Designing a minibinder against a DUF5615 domain-containing protein

The target is a DUF5615 domain-containing protein from the Terrabacteria group.

Target sequence: MPRYLLDANLSPKVGRYLSVQFGLDVRSLLAMGLGEIPDHEVLRLARSAGRVVITLDRDFVQPFSTGERFEQGVIYLDLPNSRRYIPDIQQILGAFFQDEAGTIDLEHALVILGEDRMEIYHS

Starting binder: MSKKGELAAAKVKRYRAILAFQRGQFRAQYKALREAYKENPTPENKEAINRALSYRSGVYRRLMRKIRELQALA

A model of the two together, with the target as the first chain:
Amino acid sequence: MPRYLLDANLSPKVGRYLSVQFGLDVRSLLAMGLGEIPDHEVLRLARSAGRVVITLDRDFVQPFSTGERFEQGVIYLDLPNSRRYIPDIQQILGAFFQDEAGTIDLEHALVILGEDRMEIYHS
Amino acid sequence: MSKKGELAAAKVKRYRAILAFQRGQFRAQYKALREAYKENPTPENKEAINRALSYRSGVYRRLMRKIRELQALA
């Protein structure tokens, strides 16, 4: 079962929701006091910890588009600002983990989620 | 719940069942394609993965759009 790292742009409440609702092993950068580290350090930390990154930051998609190797999975939430409140994020991630996550090799994929959108890219 | 809402809820249940069936088919196909690419990492085997993922994304979007529209009626 994959383990997860929440980027600092997501509330620790989202991590607790996923842990309670789905039994997932989720660590939050904000809860760890690491809210100010740059994206490349987030990826390095996730890789060393064997965790899939969950983020609102589109910059995590850039390694795929520049041809850089991607060694840890990423779940990117592509949402407009009006849809980035905690309940919105919990609803989208909840539906994903309930219905879809078990069919995907998350440790080796980029998953892009929106309201009606689930795109999967394998490296 | 109104009669209209009951009909919409029944259709949502049917579309979710279709989505679940498609999910199972995709899981088996995706696993086989990934293993084939691991054994023989050719451009053709990579493209087969990409086609399956693209097809899955399209099916998901269409079904979820219909479900969302029907849920607004229920």

Every structure and binding outcome here comes from prediction, not measurement.

Modeling suggests that with A32P, I49V and N50Q, the binder loses much of its affinity for the target. No reliable complex emerges. Of the original residues, I49 grazes the target's H122 and the others make no lasting contact. The likeliest culprit is the proline, which can disrupt the binder's first helix. The starting sequence remains the working design.

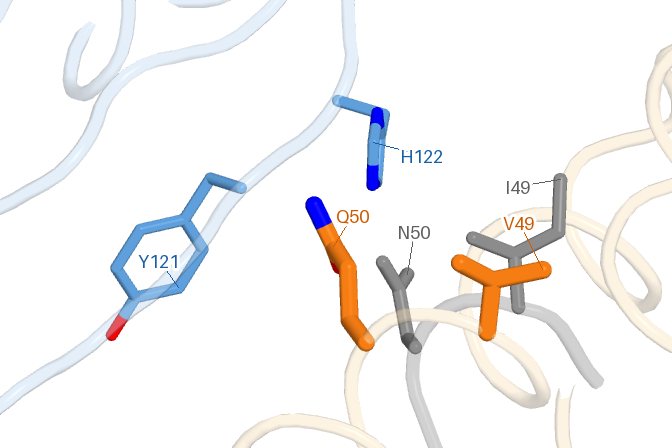
N50Q and I49V near target Y121 and H122, with old side chains in gray, new ones in orange and target residues in blue. In every panel, a dashed line is a polar contact in that particular model; the description keeps to bonds found in a majority of the models.

R23N and M64H likely make a far poorer binder than the working design. The binder's R23 forms a salt bridge with target E100, hydrogen bonds to the backbone of D99 and rests against D99 and T103, while M64 only brushes target D116. The variant has no dependable placement, plausibly because short, neutral asparagine cannot do arginine's job. Both substitutions are dropped.

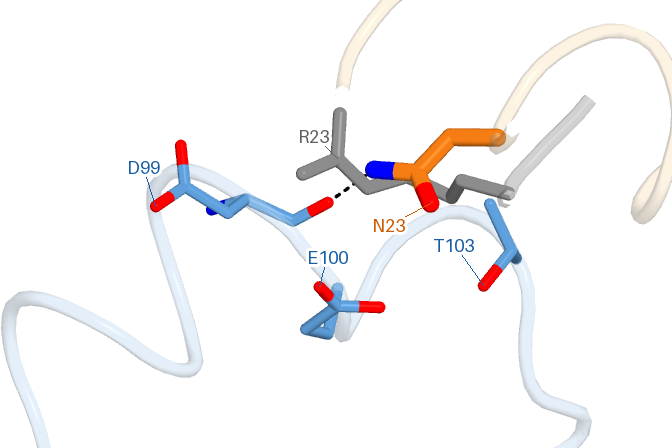
R23N with target D99, E100 and T103.

The thing to know about E6R, N50Q and R65K is that together they strengthen the predicted interaction. On the binder's second helix, N50 has no stable contact, but the longer glutamine hydrogen bonds to the backbone of target I120 and H122 and lies against Y121. Binder R56 also gains a hydrogen bond to target T103. Contacts at positions 6 and 65 are unchanged, so glutamine's reach to the target strand probably explains the gain. All three carry forward.

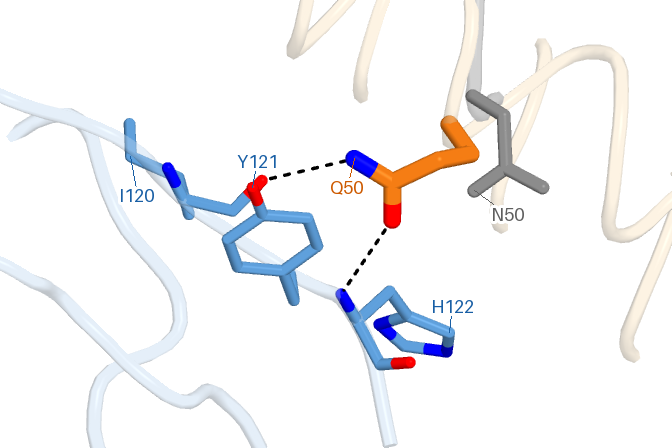
N50Q with target I120, Y121 and H122.

It seems that R27K and E69K, placed in the working design, are favorable to modeled binding. Binder R27 has no persistent contact at this stage, whereas lysine settles against T103 in a target loop. Position 69 stays out of the interface, though its charge reversal might suit the site's acidic residues from a distance. Either could contribute, and both are kept.

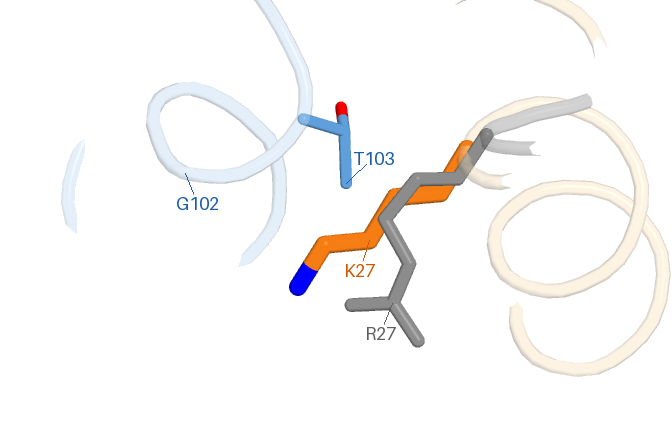
R27K with target G102 and T103.

Modeling suggests that Y60L costs the binder a great deal of affinity. The binder's tyrosine spreads across target E100, D116, R117 and M118, and with leucine no convincing bound arrangement appears. This patch seems to need a broad aromatic surface that a smaller, branched side chain cannot supply. Y60 stays.

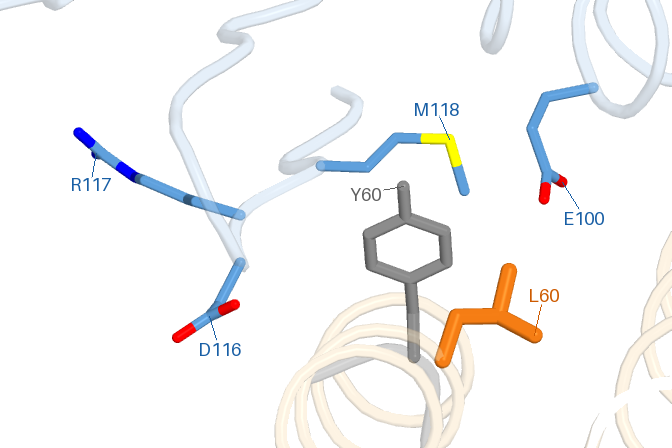
Y60L overlaid on the earlier design's pose, with target E100, D116, R117 and M118.

F21K and R68V likely give a better binder than the working design. Binder R68 forms salt bridges with target E115 and D116, while valine simply rests against E115. Binder R34 also loses its salt bridge to target D105 and its contact with H122, and position 21 engages the target in neither form. The contacts do not explain the improvement, but both substitutions join the working design.

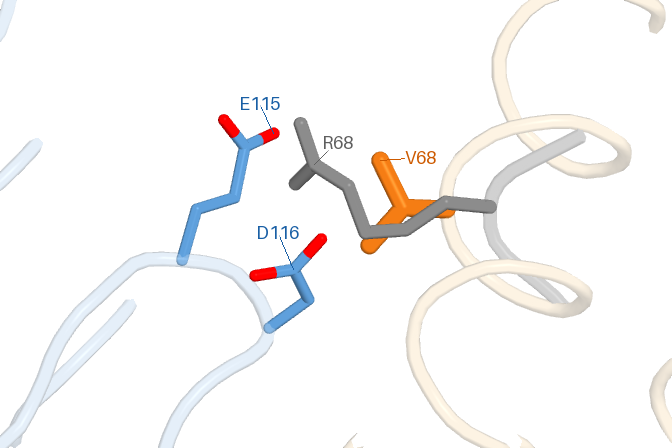
R68V with target E115 and D116.

The thing to know about K27R and V68A is that they weaken the computed interaction. The restored arginine keeps contact with target T103 and adds a hydrogen bond to the G102 backbone, but alanine gives up target E115 and only skims D116. Other contacts shift both ways: binder R34 regains its salt bridge to target D105, for example, while binder K65 leaves target D116. Alanine may be too small here, though its effect is not isolated. K27 and V68 stay.

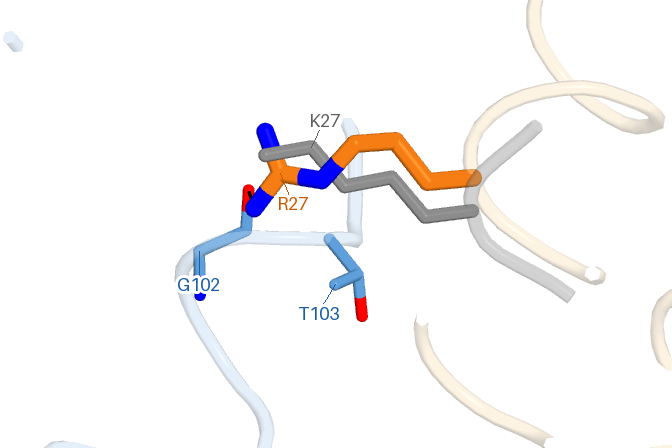
K27R with target G102 and T103.

It seems that R23K and Y30Q are highly unfavorable to predicted binding. In the working design, R23 holds target D99, E100 and T103, and Y30 lies against target I104, D105 and H122. The variant cannot be placed with confidence. Lysine keeps the charge but lacks arginine's flat, hydrogen-bonding head, and glutamine lacks tyrosine's ring, so either could be responsible. Neither is kept.

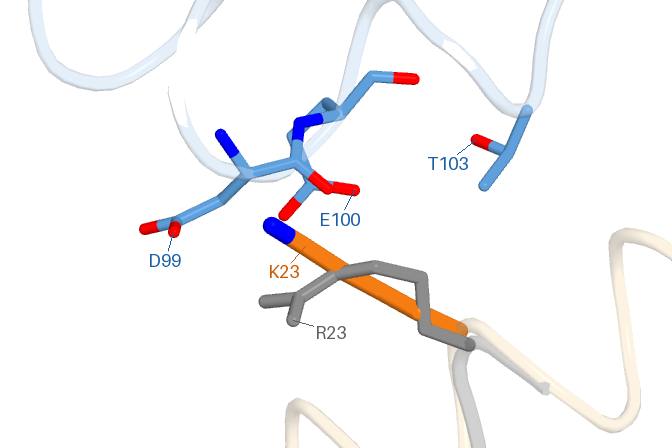
R23K overlaid on the earlier design's pose, with target D99, E100 and T103.

Modeling suggests that with Y37K and R56Y, the binder gains affinity. Binder R56 pairs with target E100, hydrogen bonds to T103 and touches I120. Tyrosine instead hydrogen bonds to E100 and lies against both E100 and M118, so its hydroxyl and ring may suit a spot that is part acidic, part greasy. Binder Y30 also gains a hydrogen bond to target H122, and R34 recovers its salt bridge with target D105, though some other contacts lapse. Position 37 has no lasting contact either way, and both substitutions carry forward.

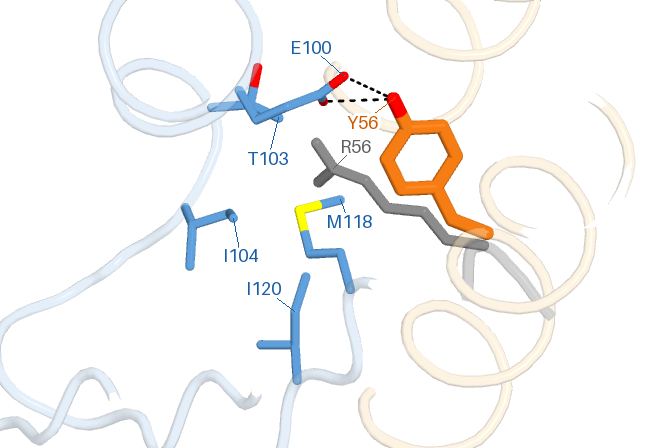
R56Y with target E100, T103, I104, M118 and I120.

R23E and K46L likely produce a much poorer binder. No trustworthy complex forms. Binder K46 has no regular partner at this point, so suspicion falls on R23E, which replaces the salt bridge to target E100 with a negative charge that D99 and E100 should repel. The pair is discarded.

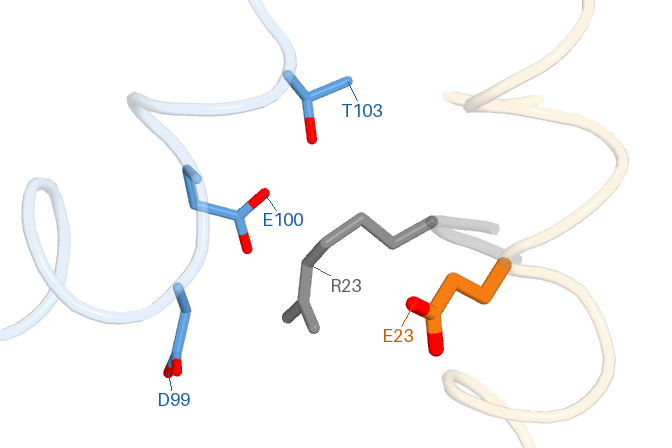
R23E overlaid on the earlier design's pose, with target D99, E100 and T103.

The thing to know about F26H and S57N is that they sharply weaken the modeled interaction. Histidine loses the contact that binder F26 makes with target T103. Binder S57 hydrogen bonds to the backbone of target M118, whereas asparagine bonds to the I120 backbone and presses on E119, and binder Y60 slips off target D116. The larger side chain may crowd the strand, although F26H could share the blame. Neither carries forward.

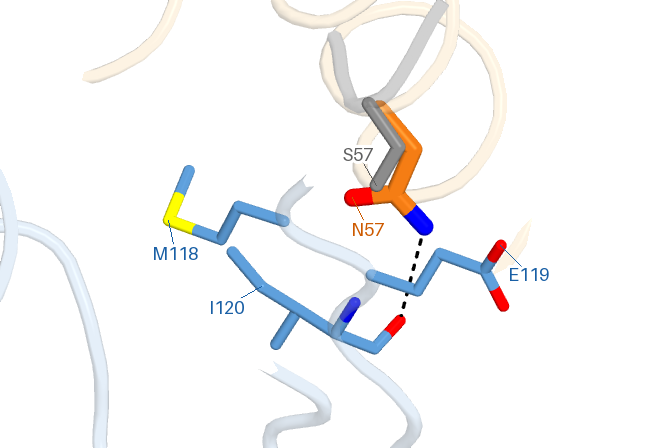
S57N with target M118, E119 and I120.

It seems that R23Y, F26Y and Y30F together are very unfavorable to predicted binding. The binder finds no reliable position. R23Y removes the charge that pairs with target E100, F26Y adds a hydroxyl near target T103, and Y30F removes the hydroxyl from a residue that hydrogen bonds to target H122 and the D105 backbone. These effects cannot be separated, and the working design is unchanged.

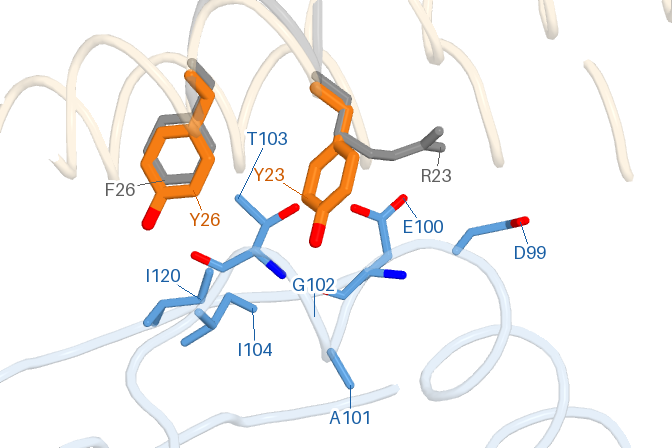
R23Y and F26Y overlaid on the earlier design's pose, with target D99 through I104 and I120.

Modeling suggests that K31V raises the binder's affinity. The lysine has no consistent contact, and valine only grazes target T103. The clearer change is one helical turn away, where binder K27 leaves target T103, settles against E100 and hydrogen bonds to the backbones of D99 and E100. The benefit may therefore be indirect, through repositioning a neighbor. V31 is kept.

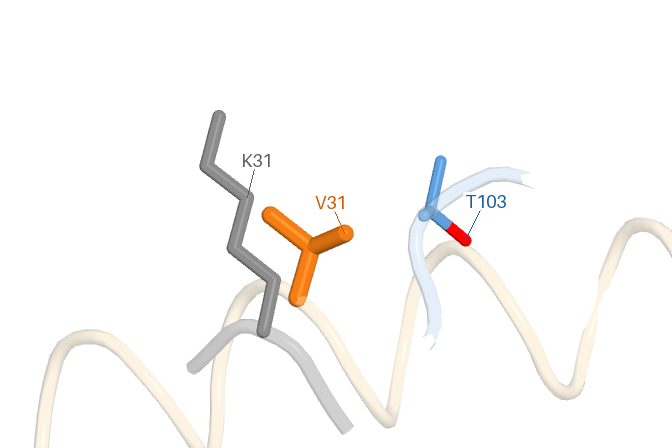
K31V with target T103.

S57Y likely makes a far poorer binder than the working design. Tyrosine leans on target M118 and I120 but forfeits serine's hydrogen bond to the M118 backbone. On the other helix, binder K27 loses its hold on target E100 and G102, which suggests that the bulky ring shifts how the binder sits. S57 stays.

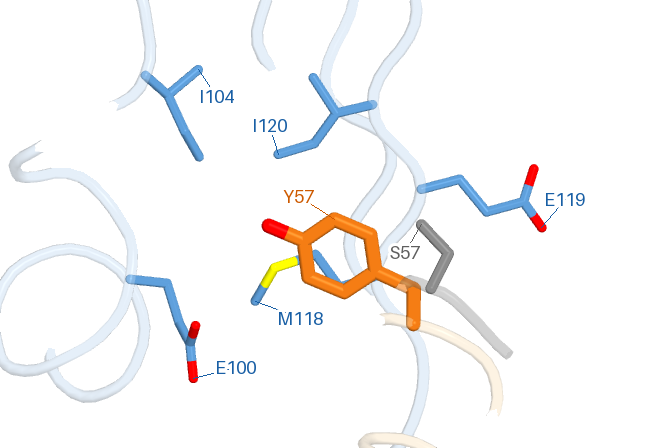
S57Y with target E100, I104, M118, E119 and I120.

The thing to know about F26S, K46S and Y56K is that they greatly weaken the predicted interaction. In the working design, F26 now has no firm contact, K46 hydrogen bonds to the backbone of target S123, and Y56 engages target E100 and M118. The variant yields no credible complex. Losing the ring at 56 or the reach at 46 could matter, as could removing a large hydrophobic residue from the first helix. All three are dropped.

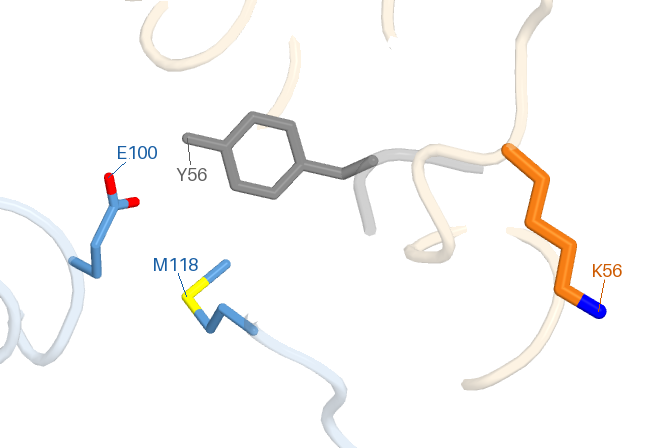
Y56K overlaid on the earlier design's pose, with target E100 and M118.

It seems that S57A is of little consequence for computed binding. Alanine keeps the contact with target E119 but cannot make serine's hydrogen bond to the M118 backbone. That bond therefore looks dispensable, and the asparagine and tyrosine results are better read as a problem of size. The working design keeps serine.

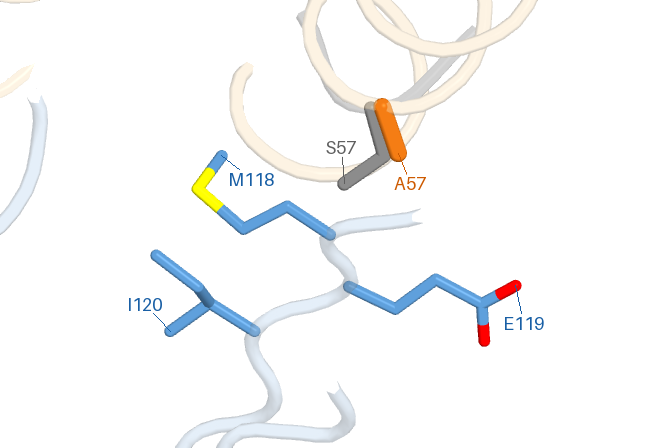
S57A with target M118, E119 and I120.

The best design overall is the working design reached with K31V, which also carries E6R, F21K, R27K, Y37K, N50Q, R56Y, R65K, R68V and E69K. It is predicted to bind far better than the starting binder, with a confidently modeled interface.

Final binder: MSKKGRLAAAKVKRYRAILAKQRGQFKAQYVALREAKKENPTPENKEAIQRALSYYSGVYRRLMKKIVKLQALA

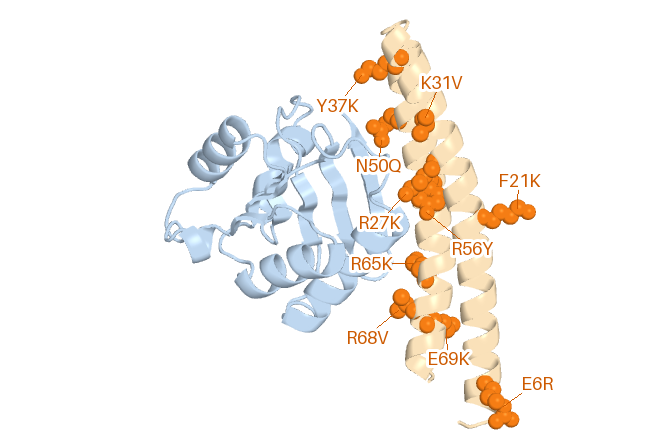
The whole final complex, with the target in pale blue, the binder in pale orange and side chains that differ from the start as orange spheres.

The predictions favor a binder that surrounds target E100 and follows the strand from R117 to H122. On the first helix, they favor arginine at 23 to pair with target E100, and lysine at 27, apparently helped by valine at 31, to reach the nearby backbone. Every design replacing R23 fares far worse, though each also has other substitutions. Binder Y30 and R34 extend the interface to target I104, D105 and H122.

On the second helix, they favor glutamine at 50 for the strand's backbone, tyrosines at 56 and 60 against target E100 and M118, and a small residue, serine or alanine, at 57. Single substitutions make 57 and 60 the clearest of these cases. Binder K46, L53 and V68 add contacts with target S123, I120 and E115 respectively, and salt bridges from 68 appear unnecessary. The predictions argue against bulk at 57 and leucine at 60 and, less directly, against negative charge at 23, alanine at 68 and proline within the first helix.